# Side-chain replacements in a minibinder against a nucleotidyltransferase domain-containing protein

The target was a bacterial nucleotidyltransferase domain-containing protein.

Target sequence: MTLPELNADGYLDPGIYLASLDEVLERFGAGSPMRERQGNLLRLIVESARKYPTIKRVLLWGSFVSDKTEPADLDYSIVVDPRHHSVTIEPGDRRFFVPFDANIRYGVDRGYLLLYEYPPELYAESILFFCQDRRRRLRGILEVSCHGKED

Starting binder sequence: DEDEYEEYVEYVEEDGELYLVKRIRRRRNGDDKVITTVYTPNAVIVYIYRNGKLILALTESDDNSFELKLF

Predicted starting complex, target first:
């Protein structure tokens, strides 16, 4: 048990919740053709991210992490180490992790943002943005376990 | 469309430890935001205030965990 139930508005209560890829896919990657497609895309993103130690976190936000049957986008962000700038990204992964290629390749079912934890004030503002809808109502976001903290 | 920006850094001593505290105040279109960053030995803590009210606290620990509180 790692993910709480959605609240009355169909979103996670405000906060951040760590879950495994399998838990996220079981909860959010099924129940409609769009969610299955977005779940398959998320699996590719996370499995690819695991190849790069400089990718520290994968965050999910927006309608994918809600009760909406057909979310329009898969909204994700990757949080990277400053050394990520100098890492060579494999050609097949550029669609997920290089802003120019990612922007061109995804169509209608994703949102992408590259984040650095420095400076911390800008990082915190980005996190606050993910936790709000357009009316500034607060809601939770997910972190998908990417590299694991155990041993 | 007035845009004001202030940045202030101070050292604060507490319990024999010296901490760096950075404050950034930004005022835009009547919205007043203060972001306070506290650098401790093993974590960085960011507080975001909007119009004088605390709305977010984010703690980044040196073990890569982070904690988020929303108010």
């Amino acid at each position: 048990m790692t993910l709480p139930e959605l609240n009355a508005d169909g979103y996670l209560d405000p906060g951040i919740y760590l879950a495994s890829l399998d838990e996220v896919l079981e909860r959010f990657g099924a129940g409609s053709p769009m969610r299955e497609r977005q779940g398959n895309l998320l699996r590719l993103i996370v499995e690819s991210a695991r190849k790069y130690p400089t990718i520290k976190r994968v965050l999910l936000w927006g309608s994918f992490v809600s009760d909406k049957t057909e979310p329009a986008d898969l909204d994700y962000s990757i949080v990277v180490d400053p050394r990520h700038h100098s890492v060579t990204i494999e050609p097949g992964d550029r669609r997920f992790f290089v802003p120019f290629d990612a922007n061109i390749r995804y169509g209608v079912d994703r949102g992408y943002l590259l984040l650095y934890e420095y400076p911390p004030e800008l990082y915190a503002e980005s996190i606050l943005f993910f936790c709000q809808d357009r009316r500034r109502r607060l809601r939770g976001i997910l972190e998908v376990s990417c590299h694991g903290k155990e041993d | 469309d007035e845009d004001e920006y202030e940045e202030y850094v101070e050292y604060v001593e507490e319990d024999g430890e010296l901490y760096l505290v950075k404050r950034i105040r930004r005022r835009r279109n009547g919205d007043d935001k203060v972001i306070t960053t506290v650098y401790t030995p093993n974590a960085v803590i960011v507080y975001i205030y909007r119009n004088g009210k605390l709305i977010l606290a984010l703690t980044e620990s040196d073990d890569n965990s982070f904690e988020l509180k929303l108010f």

All structures and binding outcomes described here were computed by a predictive model, and none was measured.

## The binder's sheet against the target helix

The starting design, which served as the initial baseline, was altered by K22Q+L56E+L58E, and its predicted grip loosened greatly. No reliable complex emerged. Binder Lys22 had formed a salt bridge with target Glu121, while the two leucines had covered Tyr123, Ala124 and Leu128 on the target helix. Burying carboxylates against that largely nonpolar surface was probably costly.

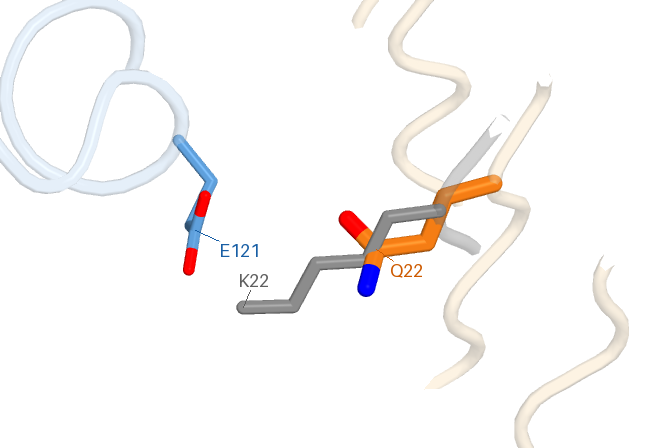
K22Q overlaid on the baseline pose beside target Glu121, with the old side chain gray, the new one orange and the target blue. Dashes in these pictures mark polar contacts in a single prediction; the text counts only contacts that most of the models share.

The predicted effect of I35A+I48R+R50H was much weaker binding, again without a dependable pose. Binder Ile35 and Ile48 had rested along the target helix, and binder Arg50 had hydrogen-bonded to target Gln132. Alanine offered less packing surface, and arginine at 48 may have fitted poorly over target Ala124 and Leu128.

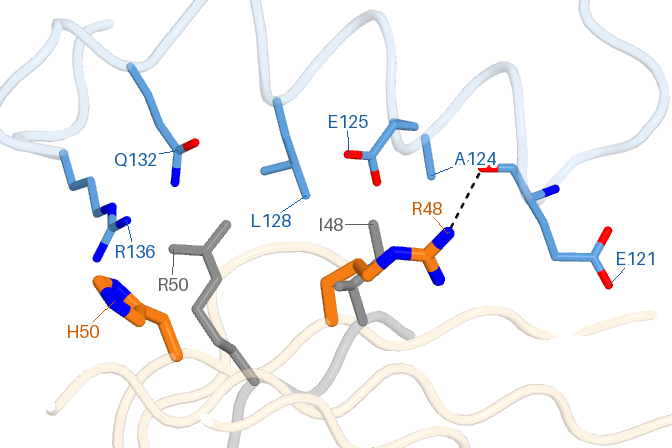
I48R+R50H with target Glu121, Ala124, Glu125, Leu128, Gln132 and Arg136.

When I35L+L56K+N64S was introduced, predicted binding weakened sharply, and the binder could not be placed with confidence. Binder Asn64 had hydrogen-bonded to target Lys56, and binder Leu56 had lain against target Leu128. A charge facing that leucine was again a plausible liability, although this mutant did not isolate it.

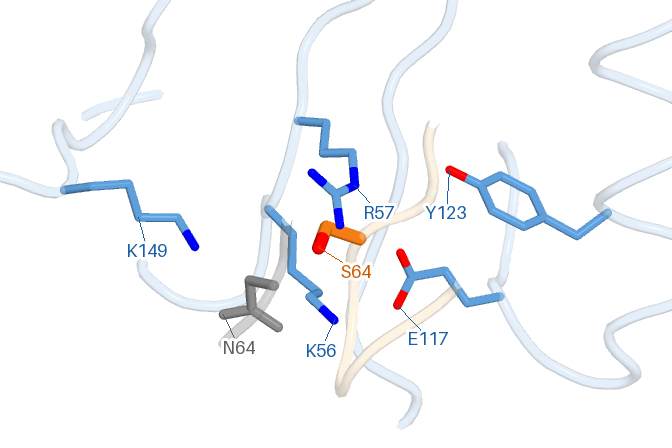
N64S overlaid on the baseline pose near target Lys56, Arg57, Glu117 and Tyr123.

## Strand 6 and the margins of the interface

Carrying L56M+N64G+F66L, the mutant was predicted to bind more strongly, and it became the baseline. Binder Met56 reached target Ala124 as well as Leu128, as a flexible nonpolar chain might. Binder Gly64 kept the backbone hydrogen bond to target Arg57 but released target Lys56, which formed a salt bridge with binder Glu60. Binder Leu66 stayed against target Arg57 and left Ile16, while bonds to target Gln132 and Arg136 disappeared. No single replacement could be credited.

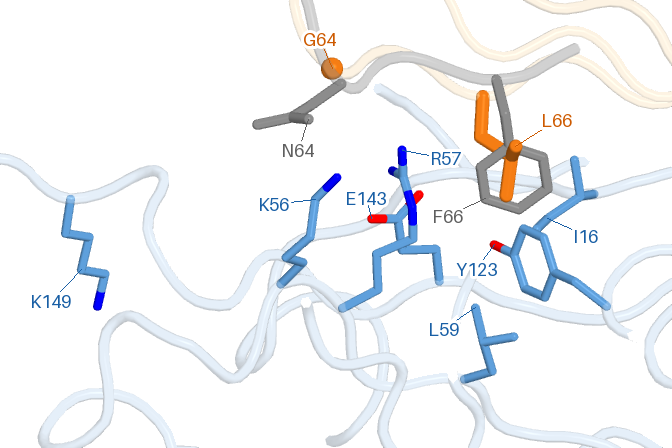
F66L+N64G with target Ile16, Lys56, Arg57 and Tyr123.

Alteration by I24F+I55V+L68F greatly loosened the modelled grip. Binder Phe68 added target Cys131 and Ile141 to the leucine's partners, but binder Phe24 lost its packing against target Glu121, and binder Arg26 parted from target Glu125. The bulky rings may have shifted the sheet, improving coverage on one side at the expense of the other.

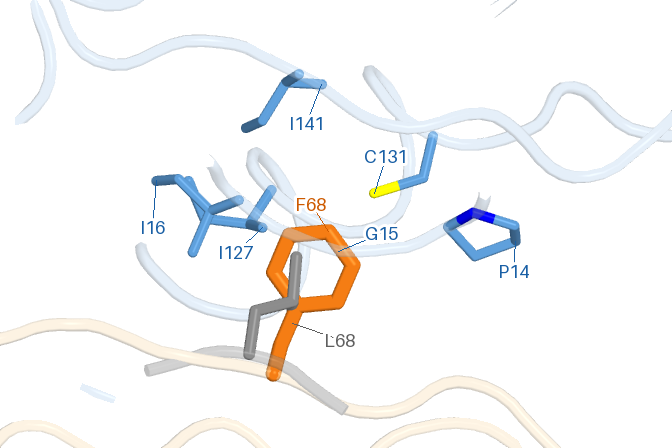
L68F with target Gly15, Ile16, Ile127, Cys131 and Ile141.

The expected effect of I24V+R26K+L70E was neither stronger nor weaker binding, so the baseline stood. Binder Val24 and Lys26 preserved the packing against target Glu121 and the salt bridge to Glu125, respectively. Binder Glu70 kept target Pro14 and exchanged Cys131 for Leu138, suggesting a site exposed enough to accommodate charge.

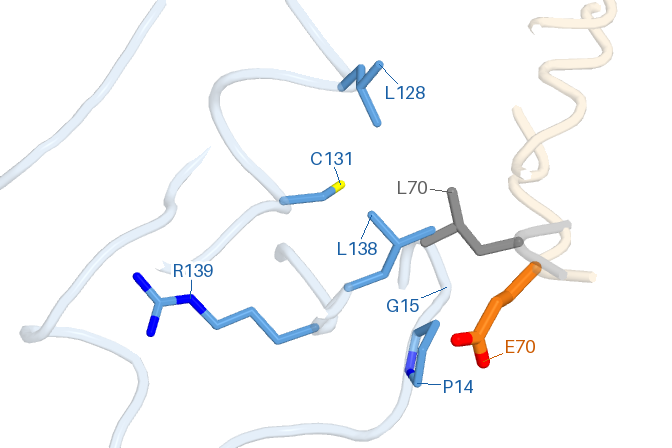
L70E with target Pro14, Cys131, Leu138 and Arg139.

## Strand 5 and its neighbours

With R50K+L58E+F71Y introduced, computed binding weakened. Binder Glu58 only grazed target Tyr123, whereas leucine had covered both it and Ala124. Binder Lys22 and Arg26 also lost their salt bridges, although binder Arg23 gained one to target Glu121. Contacts at binder positions 50 and 71 hardly changed, making the lost leucine the likeliest cause.

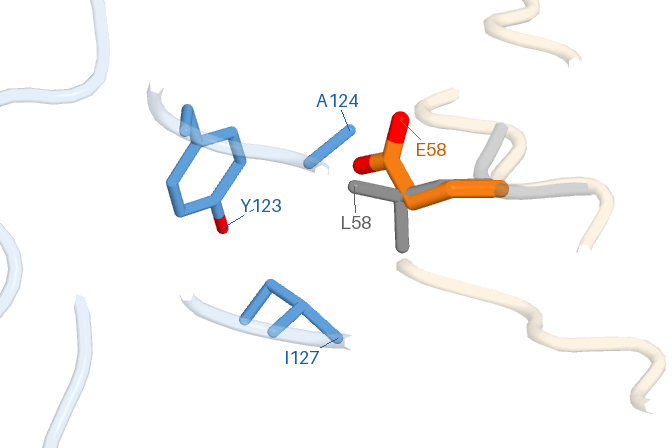
L58E with target Tyr123, Ala124 and Ile127.

The mutant carrying R50K+L58M+L68Q was predicted to be a far weaker binder than the baseline and yielded no trustworthy pose. Binder Leu68 had occupied a patch formed by target Gly15, Ile16 and Ile127. A polar amide probably suited it poorly, though methionine at binder position 58 may also have contributed.

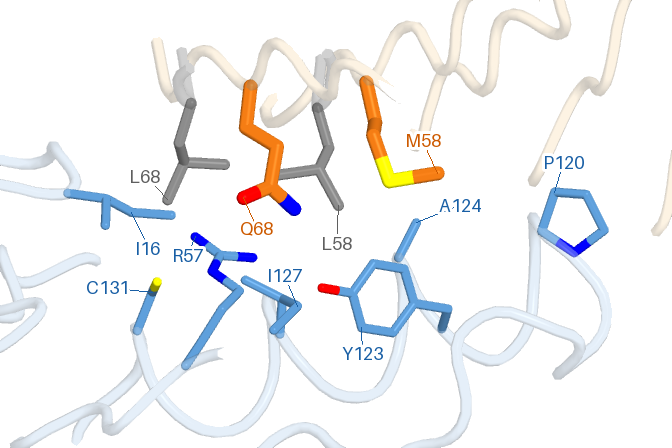
L68Q+L58M with target Ile16, Tyr123, Ala124 and Ile127.

The binder was altered by T37M+E60A+G64Q, which left its predicted grip about as it was, and the baseline was retained. Binder Ala60 gave up the salt bridges to target Lys56 and Arg57, while binder Gln64 maintained the backbone bond. Binder Met37 touched target Glu121 as well as Pro120. Either the bridges were dispensable or new contacts offset their loss.

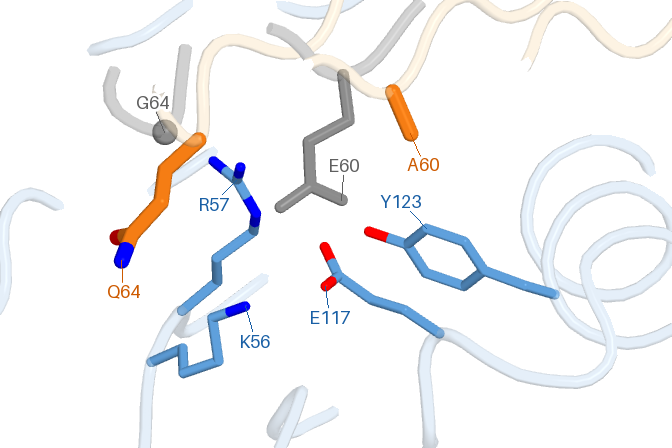
E60A+G64Q with target Lys56, Arg57, Glu117 and Tyr123.

The computed effect of T37V+M56A+S65E was essentially unchanged binding, and the mutant was not carried forward. Binder Val37 met target Pro120 as threonine had. Binder Ala56 lost target Ala124 but still reached Leu128, suggesting that a small nonpolar side chain could suffice there.

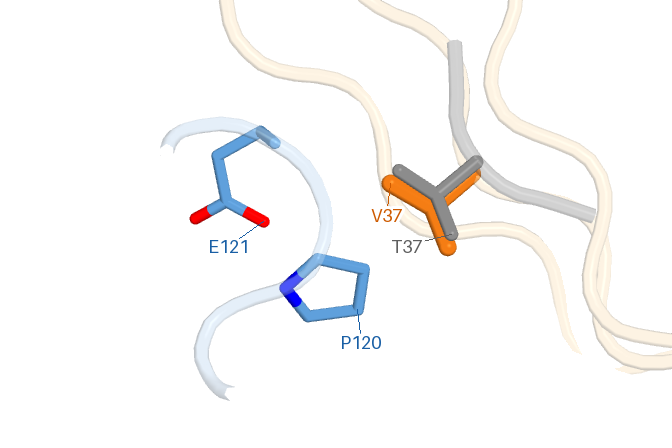
T37V with target Pro120 and Glu121.

On introduction of I48L+I55Q+L66F, modelled binding declined. Binder Phe66 spread beyond target Arg57 onto Ile16, Tyr123 and Ile127, yet binder Leu48 lost target Ala124, and binder Glu60 lost its bridge to target Lys56. The broader aromatic contact brought no net benefit, perhaps because altered branching at 48 disturbed the central fit.

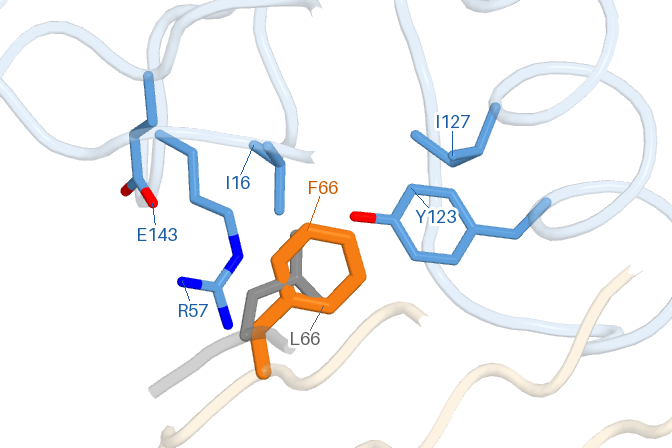
L66F with target Ile16, Arg57, Tyr123 and Ile127.

## The charged flanks

Carrying R26A+L58I+E60R, the binder was expected to be weaker than the baseline. Binder Ala26 could not bridge to target Glu125, and binder Arg60 paired with target Glu117 in place of Lys56 and Arg57. Binder Ile58 traded target Tyr123 for Ile127. Relieving the like-charge approach to target Glu117 apparently did not compensate for these changes.

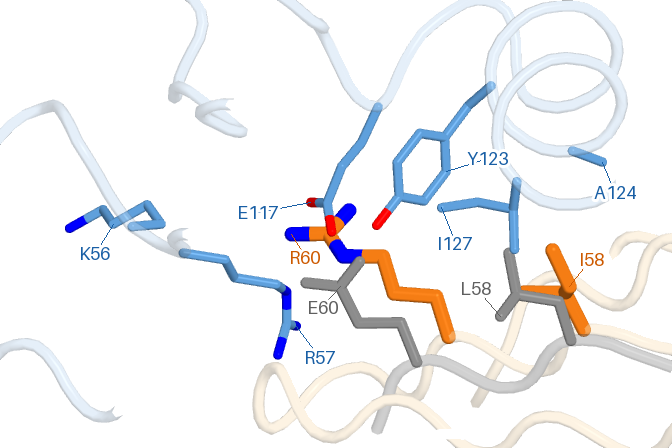
E60R+L58I with target Lys56, Arg57, Glu117, Tyr123 and Ile127.

The replacements R26F+K33L+F71L loosened the computed grip. Binder Arg26 and Lys33 had both formed salt bridges with target Glu125, which their nonpolar successors scarcely reached. Binder Arg28 took over the pairing, but removing both original charges probably left this acidic site less well matched.

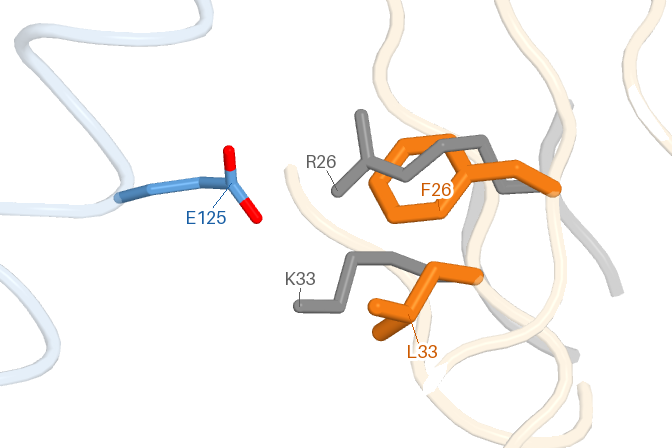
R26F+K33L with target Glu125.

The predicted effect of E60N+E67I+F71I was much weaker binding. None of the new side chains held a stable contact, so the bridges to target Lys56 and Arg57 vanished. Binder Arg26 and Ile48 also left target Glu125, and binder Met56 left target Ala124. Because alanine at 60 had been tolerated, the local contacts did not explain so large a decline.

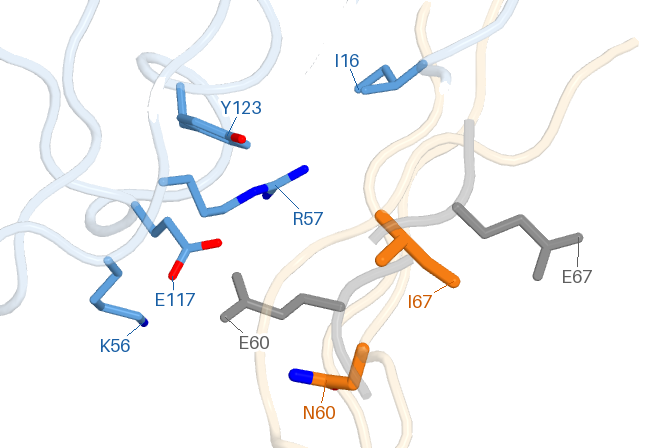
E60N+E67I with target Ile16, Lys56, Arg57 and Glu117.

## Nonpolar contacts around target Pro14 and Pro120

When L66A+E67H+L68M was introduced, binding was predicted to weaken. Binder Ala66 no longer lay against target Arg57 and only brushed Ile16, while binder Met68 exchanged target Ile127 for Cys131. Binder Glu60 also lost target Lys56. Thinner packing along strand 6 was a reasonable explanation.

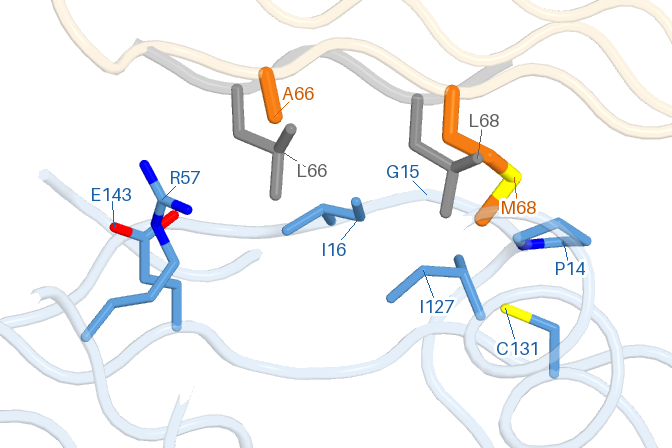
L68M+L66A with target Ile16, Arg57, Ile127 and Cys131.

Bearing R26V+M56L+L70F, the mutant was predicted to bind much like the baseline, which was kept. Binder Val26 lost the bridge to target Glu125, and binder Leu56 touched only target Leu128. Binder Phe70 added target Leu128 and Leu138 to Pro14 and Cys131, possibly balancing those losses.

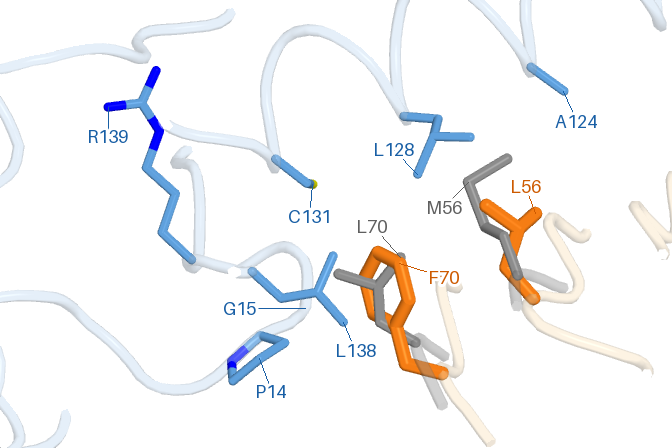
L70F+M56L with target Pro14, Ala124, Leu128, Cys131 and Leu138.

The binder was altered by D32E+T37V+D62K, its predicted grip tightened, and this mutant became the baseline. Binder Val37 offered target Pro120 a methyl group in place of threonine's hydroxyl, while binder positions 32 and 62 made no lasting contact before or after. Valine plausibly suited the proline ring, but T37V had also appeared in a neutral mutant, and the contacts left the gain unexplained.

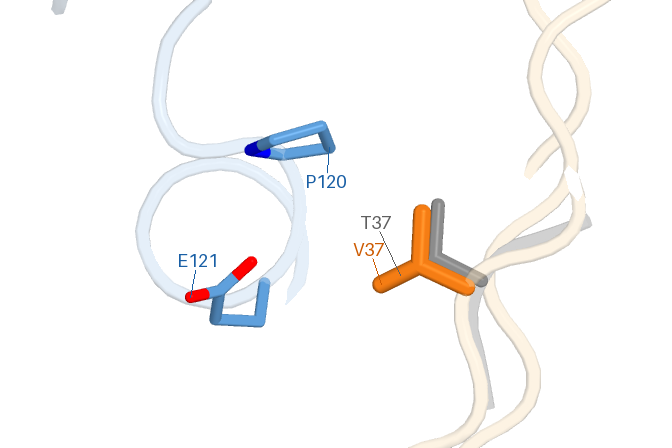
T37V beside target Pro120 and Glu121.

The predicted effect of I48T+L58A+E60S was far weaker binding. Binder Thr48 and Ala58 merely skimmed the target helix, where their predecessors had covered Tyr123, Ala124, Glu125 and Ile127. Binder Ser60 lost both salt bridges and met target Pro120, while binder Val37 moved to target Glu121. The sheet appeared to have slipped once its central side chains were shortened.

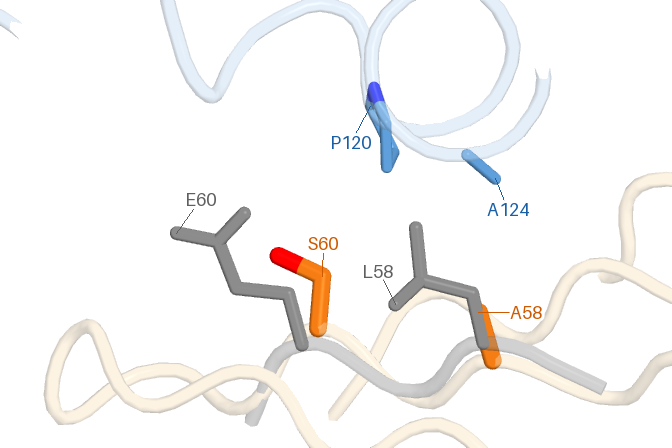
E60S+L58A near target Pro120 and Ala124, with the baseline binder overlaid on the new pose.

## The interface as a whole

The best design carried L56M+N64G+F66L and D32E+T37V+D62K. It was predicted to bind far more strongly than the starting design, through a confidently modelled interface.

Final binder sequence: DEDEYEEYVEYVEEDGELYLVKRIRRRRNGDEKVITVVYTPNAVIVYIYRNGKLIMALTESKDGSLELKLF

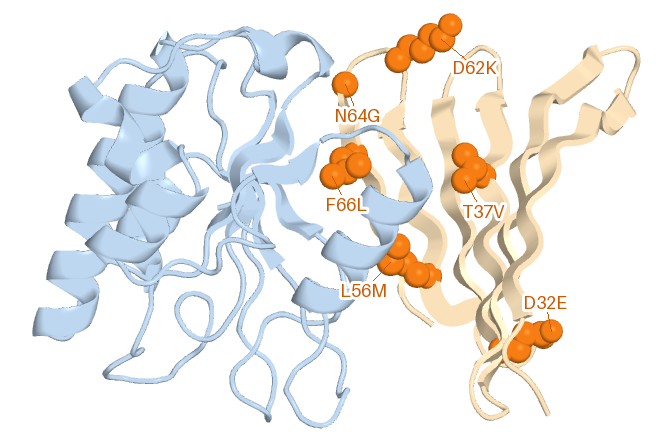
The final complex, with the target pale blue, the binder pale orange and side chains that differ from the start as orange spheres.

The predictions favored a nonpolar sheet face laid over the target helix from Pro120 to Cys131, although every preference was inferred from combined replacements. Binder Ile48, Leu58 and Leu68 appeared to carry the interface, since every mutant that changed one fared worse, even when the replacement was conservative. Around them, binder Val37, Tyr39, Val44 and Val46 covered target Pro120, position 56 suited methionine or another nonpolar residue, and position 66 did best with leucine. Binder position 64 bonded to target Arg57 through its backbone as either glycine or glutamine, and position 70 accepted leucine, phenylalanine or glutamate.

On the flanks, the predictions favored basic side chains at binder positions 22, 26 and 33, facing target Glu121 and Glu125, and glutamate at 60, facing target Lys56 and Arg57, though binder Arg26 and Glu60 could each be spared in some combinations. They disfavored charge at binder positions 48, 56 and 58, smaller or polar side chains at 48, 58 and 68, paired aromatic replacements at 24 and 68, and removal of both basic partners of target Glu125.